Client: The target is the Cupin 2 conserved barrel domain protein from Natrinema: MTEPLLRRGADLEYETVDAADGLEKAVLLNDDHGAPTFAIRRFVLEPGAEVPKHTNDVEHEQYVLAGEYTVGLEDEEYEVEAGDSLLIPAGTVHWYRNESDRPGAFICAVPNGDDEIELLE

The starting nanobody, numbered sequentially along its chain, is: QVQLQESGGGLVQAGGSLRLSCAASGSTLSNYDPGWYRQAPGKEREFVATIFLYVLTFYADSVKGRFTISRDNAKNTVYLQMNSLKPEDTAVYYCAVDLMYGGSRGSEPDYWGQGTQVTVSS

Backbone model:
Amino acid sequence: MTEPLLRRGADLEYETVDAADGLEKAVLLNDDHGAPTFAIRRFVLEPGAEVPKHTNDVEHEQYVLAGEYTVGLEDEEYEVEAGDSLLIPAGTVHWYRNESDRPGAFICAVPNGDDEIELLE
Amino acid sequence: QVQLQESGGGLVQAGGSLRLSCAASGSTLSNYDPGWYRQAPGKEREFVATIFLYVLTFYADSVKGRFTISRDNAKNTVYLQMNSLKPEDTAVYYCAVDLMYGGSRGSEPDYWGQGTQVTVSS
Repeated sequence: MTEPLLRRGADLEYETVDAADGLEKAVLLNDDHGAPTFAIRRFVLEPGAEVPKHTNDVEHEQYVLAGEYTVGLEDEEYEVEAGDSLLIPAGTVHWYRNESDRPGAFICAVPNGDDEIELLE
Repeated sequence: QVQLQESGGGLVQAGGSLRLSCAASGSTLSNYDPGWYRQAPGKEREFVATIFLYVLTFYADSVKGRFTISRDNAKNTVYLQMNSLKPEDTAVYYCAVDLMYGGSRGSEPDYWGQGTQVTVSS
């Protein structure tokens, strides 16, 4: 039986994502914390960050917390800002670019389990 | 409503150090992402450093390795430690803050201090 859990924002630990330039990741809650179905992660796009084109084996649901940046979804580019939401179906080619001098951030929900990432190029 | 007051500016020789302070009043800094900006004569104001989401720090390339931003929540104060100062660091330095979540929708910080002059002589 999973117990309730509160994690404070000041206690979160970020890790640099090796496949990207300027992307930091913090796992907010996942199966290591007792969440049985999906994980919630927070990503930070440093000023000037670039996340290359890639696909994932699972869907990603995202909510933009802060900043303004560019998201590529298949052949289209979108400028997103705080308050926007994204659905990225499994297999969708996507990328990110933060061309501003301010950080961007988003929440990302994914199913628990292995999430294979296929870099394109 | 938060109010910000910078201090610690002054004249310093190249290679020297200064520590700027930004005291906040009217609200606790724990609700904000603080930062430092600077404006040299005849130039646009530029980003210097910020603490983002409590723990992440970001710096302009021109100051990386020389400047350190920090905060002291007990004193409701943000600091900028400036080492190995160069003449090109001469500017008015501003403390500024953003509401951490859901603040201003514009491209600028939500609140600004009045600025403190830093002059680096060769």

Consultant: All structures and outcomes here come from computation, not from experiment.

Client: The first trial is Phe58Ile in CDR2. The phenylalanine lies against target Val44, Glu46, Pro47 and Pro103.

Consultant: It is predicted to be neutral, so the starting design remains the incumbent. Isoleucine keeps Glu46 and Pro103, and binder Tyr101 loses its hydrogen bond to target Arg42. A smaller hydrophobic group apparently suffices.

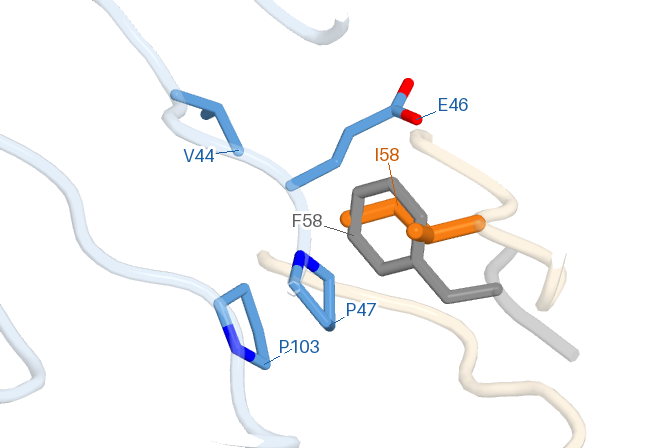
Phe58Ile beside target Val44, Glu46, Pro47 and Pro103, with the old side chain gray, the new one orange and target residues blue. Throughout, dashed lines are the polar contacts of just the one model drawn; the discussion ignores those that don't recur across predictions.

Client: What about Leu53Tyr + Leu56Trp + Tyr101Arg? Leu53 touches target Arg42, Leu56 meets target Tyr14 and Val44, and Tyr101, in CDR3, hydrogen-bonds to that same arginine.

Consultant: The combination is expected to hurt. No reliable binding arrangement emerges. Crowding in CDR2 or a positive charge near target Arg42 could be responsible, but the effects cannot be separated.

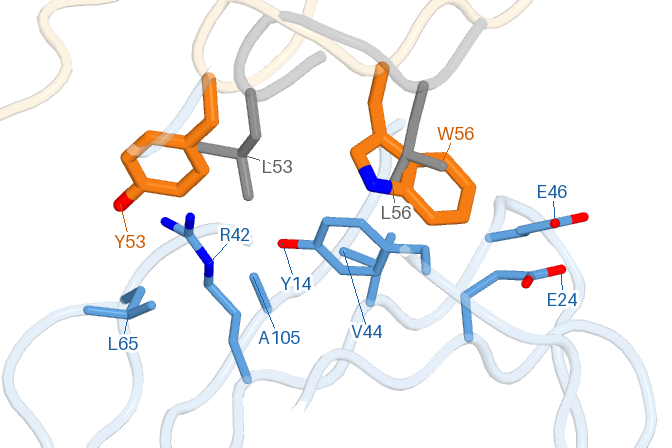
Leu53Tyr and Leu56Trp among target residues including Tyr14, Arg42 and Val44.

Client: And Ser104Asn? This CDR3 serine has no lasting contact with the target.

Consultant: The prediction is neutral. Asparagine finds no steady partner either, and the incumbent stays.

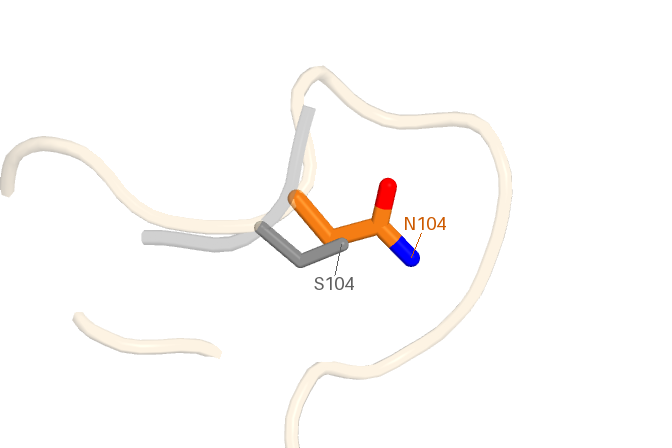
Ser104Asn, with no target residue near enough to draw.

Client: Next is Phe52Tyr + Tyr54Asp + Ser107Arg. On the target, Phe52 contacts Val44, Ala66, Pro103 and Ala105, Tyr54 rests on helical Gly9 and Ala10, and Ser107 grazes Arg102.

Consultant: This is computed to be unfavorable, and the binder's placement becomes uncertain. A hydroxyl may suit Phe52's nonpolar surroundings poorly, or the new arginine may repel target Arg102.

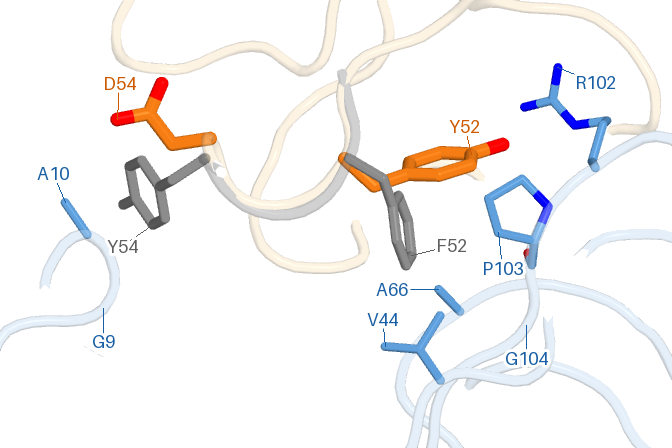
Phe52Tyr and Tyr54Asp, overlaid on the earlier pose, near target Gly9, Ala10, Val44, Ala66 and Pro103.

Client: How does Tyr54Ser + Leu56Phe + Tyr101Asp fare? The original residues meet target Gly9 and Ala10, Tyr14 and Val44, and Arg42, respectively.

Consultant: It is predicted to be neutral and is not kept. Ser54 makes no steady contact, Phe56 adds target Glu24 to the leucine's partners, and Asp101 only brushes target Leu65. Gains and losses may cancel.

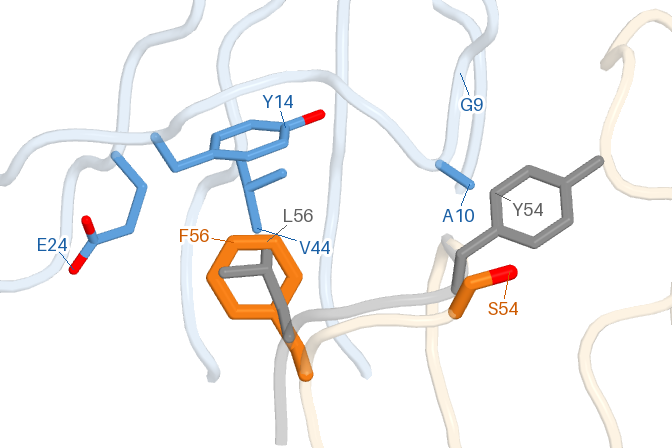
Leu56Phe and Tyr54Ser near target Gly9, Ala10, Tyr14, Glu24 and Val44.

Client: Consider Tyr54Trp + Leu56Asp + Phe58Gly. These CDR2 residues span the target from Gly9 and Ala10, across Tyr14 and Val44, to Glu46, Pro47 and Pro103.

Consultant: The variant is expected to be a weaker binder, with no dependable docked structure. Giving up hydrophobic side chains at both 56 and 58 is a plausible cause, though the tryptophan could contribute.

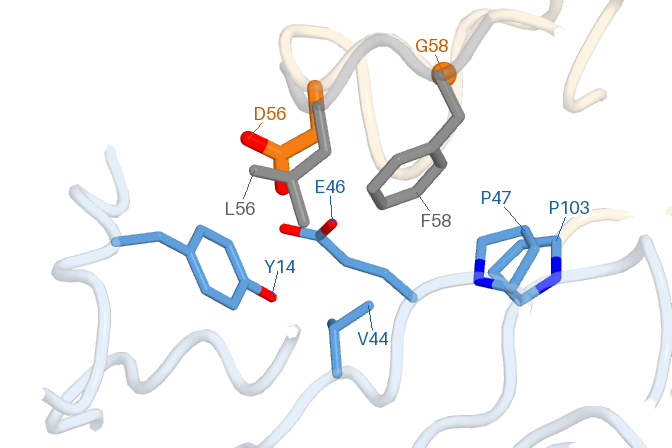
Leu56Asp and Phe58Gly, overlaid on the earlier pose, beside target Tyr14, Val44, Glu46, Pro47 and Pro103.

Client: What of Tyr54Thr + Val55Phe + Ser107Asp? Tyr54 covers target Gly9 and Ala10, Val55 touches target Tyr14, and Ser107 skims target Arg102.

Consultant: Together they are predicted to be deleterious. Phenylalanine might be too bulky beside target Tyr14, but the modelled complex is too uncertain to assign blame.

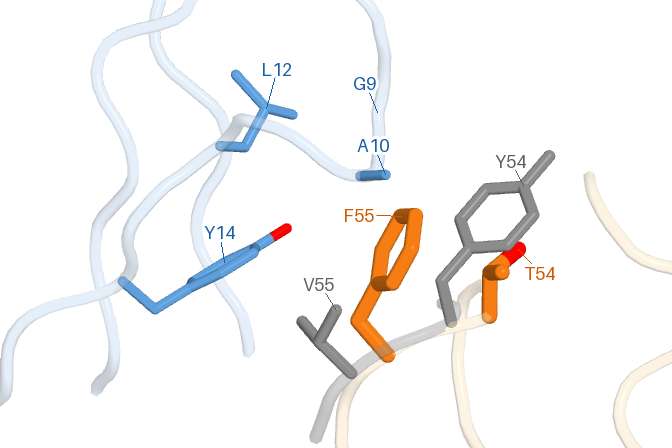
Val55Phe and Tyr54Thr near target Gly9, Ala10, Leu12 and Tyr14.

Client: Now take Phe58Ile + Tyr101Phe + Ser104Asn. Phe58 lies on the target patch around Pro103, Tyr101 hydrogen-bonds to target Arg42, and Ser104 has no stable partner.

Consultant: This is expected to help, and it becomes the incumbent. Ile58 touches target Glu46 and Pro103, Phe101 settles against target Leu65, and Asn104 reaches target Arg102. A nonpolar ring suits leucine, and the other replacements are each neutral alone. Still, Tyr101Phe is not tested by itself, so the gain may need the combination.

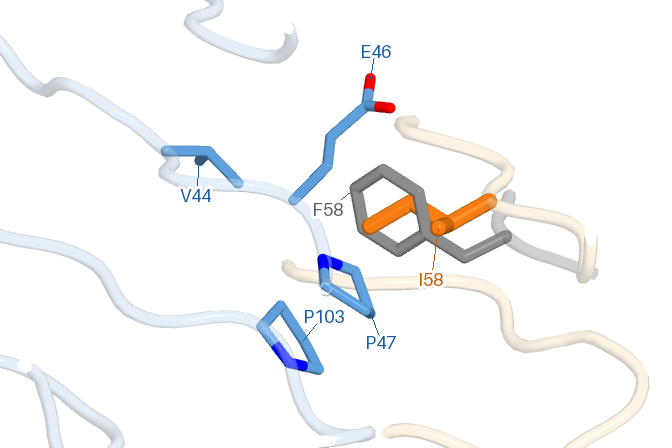
Phe58Ile beside target Val44, Glu46, Pro47 and Pro103.

Client: What does Thr28Ser do? This CDR1 threonine makes no consistent target contact.

Consultant: It is computed to be neutral and is not adopted. Serine also stays out of the interface, so the lost methyl probably matters little.

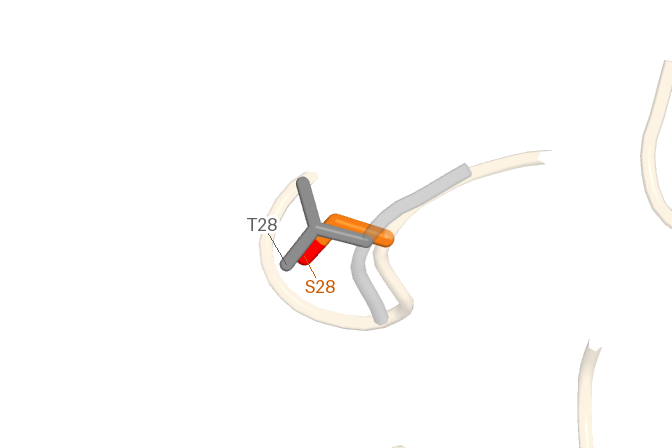
Thr28Ser, with no target residue within drawing range.

Client: And Ile58Trp, where isoleucine touches target Glu46 and Pro103?

Consultant: That is expected to hurt. Tryptophan also reaches target Val44 and Pro47, as phenylalanine does, but binder Gly106 loses its backbone hydrogen bond to target Arg102. The larger ring may disturb how CDR3 sits.

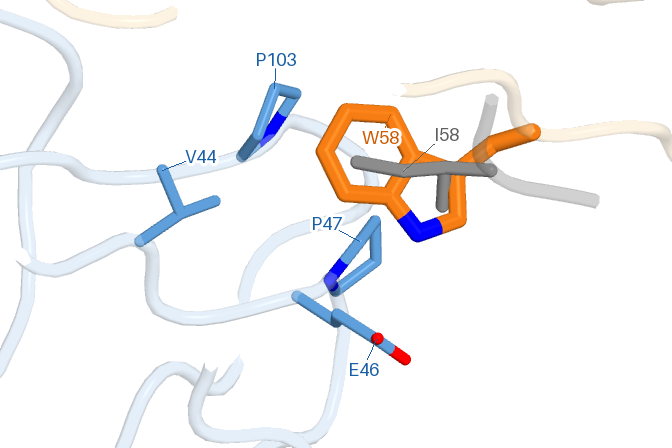
Ile58Trp against target Val44, Glu46, Pro47 and Pro103.

Client: The next replacement is Leu99Val, at a CDR3 position without steady target contact.

Consultant: It is predicted to be beneficial and joins the incumbent. Valine has no steady contact either, but target Ala66 now meets binder Asn104 instead of Phe52. The contacts do not clearly explain the gain; an effect on loop shape is possible.

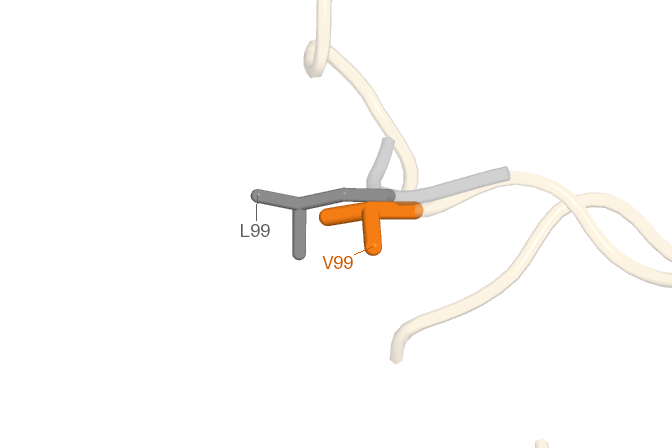
Leu99Val, with no target residue close enough to show.

Client: How about Arg105Pro in CDR3? The arginine leans on target Ala82 and hydrogen-bonds to its backbone.

Consultant: This is computed to be strongly unfavorable. Proline merely grazes target Gly67. Binder Gly103 loses its backbone bond to that glycine, Asn104 leaves target Ala66, and framework Phe47 leaves target Pro47. Proline cannot donate hydrogen bonds and restricts the backbone, which probably distorts the loop.

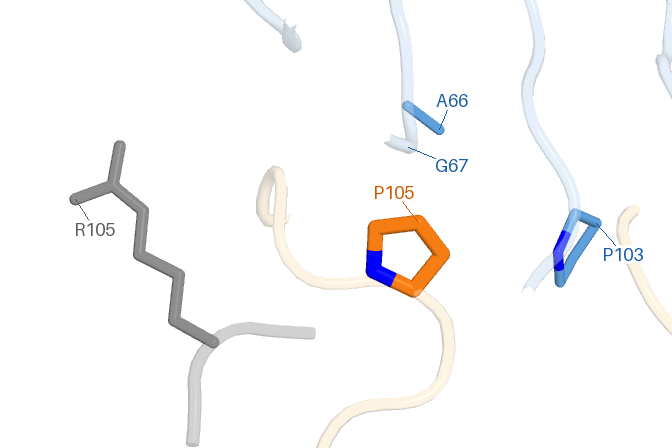
Arg105Pro, with the old binder overlaid on the new pose, near target Ala66, Gly67 and Pro103.

Client: What happens with Tyr54Glu? The tyrosine rests on target Gly9 and Ala10.

Consultant: The variant is expected to be a stronger binder and takes over as incumbent. Glutamate keeps touching target Ala10 and hydrogen-bonds to its backbone. Its reach may allow a polar contact that the ring does not provide.

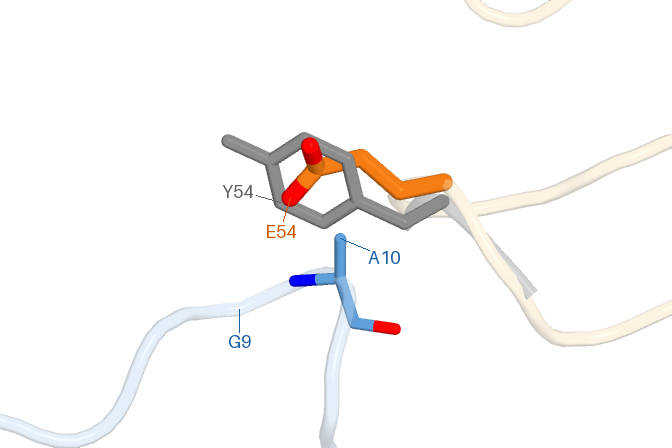
Tyr54Glu beside target Gly9 and Ala10.

Client: And Leu53Gln, where the CDR2 leucine lies against target Arg42?

Consultant: It is predicted to be highly deleterious. Glutamine hydrogen-bonds to target Tyr14 and Arg42 and touches Gly9, but the binder shifts. Binder Asp33 gains a salt bridge to target Arg42, while Phe52 leaves target Ala105, and the bonds from Glu54 to target Ala10 and Gly103 to target Gly67 disappear. The new polar contacts seem to come at the expense of the overall fit.

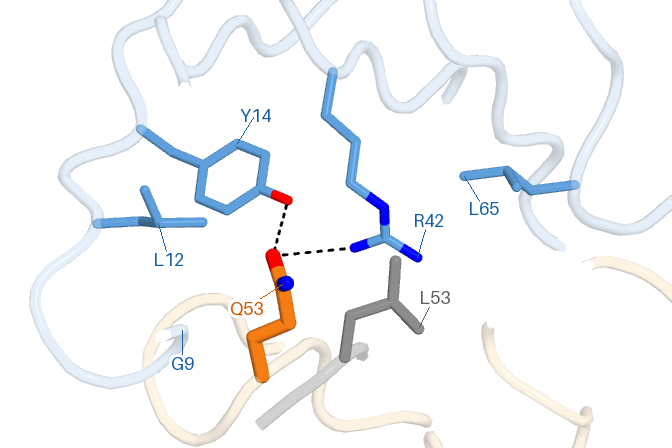
Leu53Gln among target Gly9, Leu12, Tyr14, Arg42 and Leu65.

Client: What about Phe101Ser? That ring sits against target Leu65.

Consultant: It is expected to hurt considerably. Serine has no steady partner, and binder Glu54 detaches from target Ala10, although Phe52 regains target Ala66. The ring probably steadies this incumbent. It may not be essential everywhere, since Asp101 is tolerated in an earlier combination.

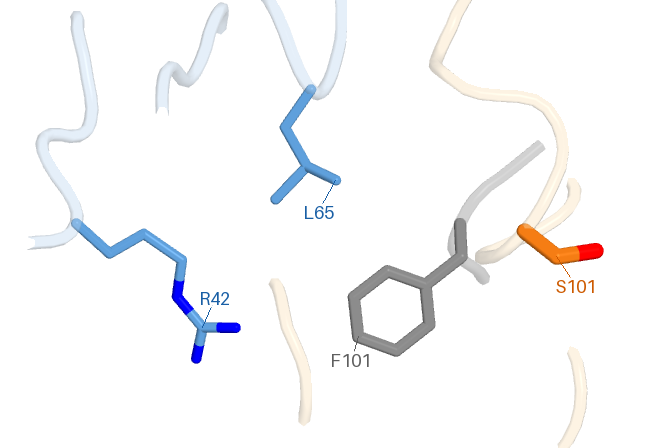
Phe101Ser near target Arg42 and Leu65.

Client: Consider Gly103Pro + Gly106Glu + Pro109Arg in CDR3. Through their backbones, Gly103 hydrogen-bonds to target Gly67, and Gly106 to target Glu68 and Arg102. Pro109 lightly touches that arginine.

Consultant: The set is computed to be unfavorable. Pro103 of the binder only skims target Ala82, while Glu106 and Arg109 find no steady partners. Binder Arg105 also loses its bond to target Ala82, and a new salt bridge from Asp110 to target Arg102 does not compensate. The glycines may permit a close backbone fit, though no replacement is isolated.

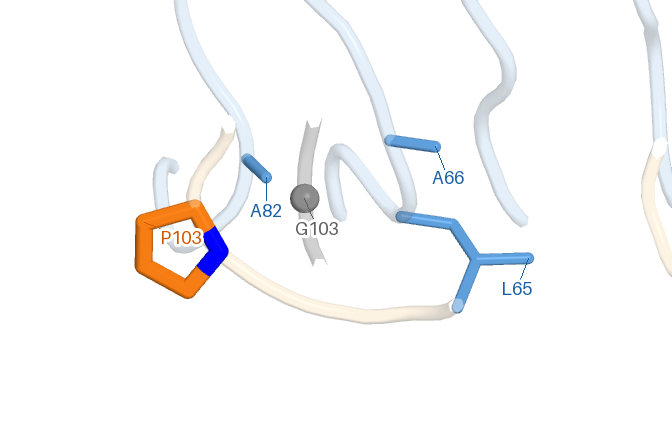
Gly103Pro near target Leu65, Ala66 and Ala82.

Client: Which design is best overall?

Consultant: The incumbent carrying Tyr54Glu + Phe58Ile + Leu99Val + Tyr101Phe + Ser104Asn. It is expected to be a much stronger binder than the start, with a confidently modelled interface. Its sequence is: QVQLQESGGGLVQAGGSLRLSCAASGSTLSNYDPGWYRQAPGKEREFVATIFLEVLTIYADSVKGRFTISRDNAKNTVYLQMNSLKPEDTAVYYCAVDVMFGGNRGSEPDYWGQGTQVTVSS

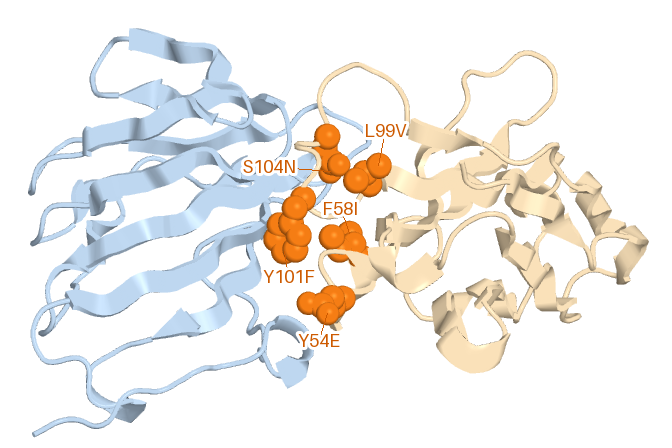
The final complex, with the target pale blue, the binder pale orange and side chains differing from the start as orange spheres.

Client: What does this target want from a binder?

Consultant: The predictions favor a largely hydrophobic CDR2: Phe52 over target Val44, Pro103 and Ala105, Leu53 against target Arg42, Val55 and Leu56 by target Tyr14, and isoleucine or phenylalanine at 58. Glu54 adds a hydrogen bond to the target's Ala10 backbone, and framework Phe47 covers target Pro47 and Asp101.

In CDR3, they favor valine at 99, Phe101 against target Leu65, and a loop rich in hydrogen bonds. Gly103 bonds to target Gly67, Asn104 to target Pro103, Arg105 to target Ala82, and Gly106 to target Glu68. Target Arg102 is a hub, forming a salt bridge with binder Asp98 and bonds to the backbone of Arg105, Gly106 and Glu108.

They disfavor glutamine at 53, tryptophan at 58, serine at 101 and proline at 105, and more tentatively, replacing the glycines at 103 and 106. Extra contacts are not expected to help when they displace this network.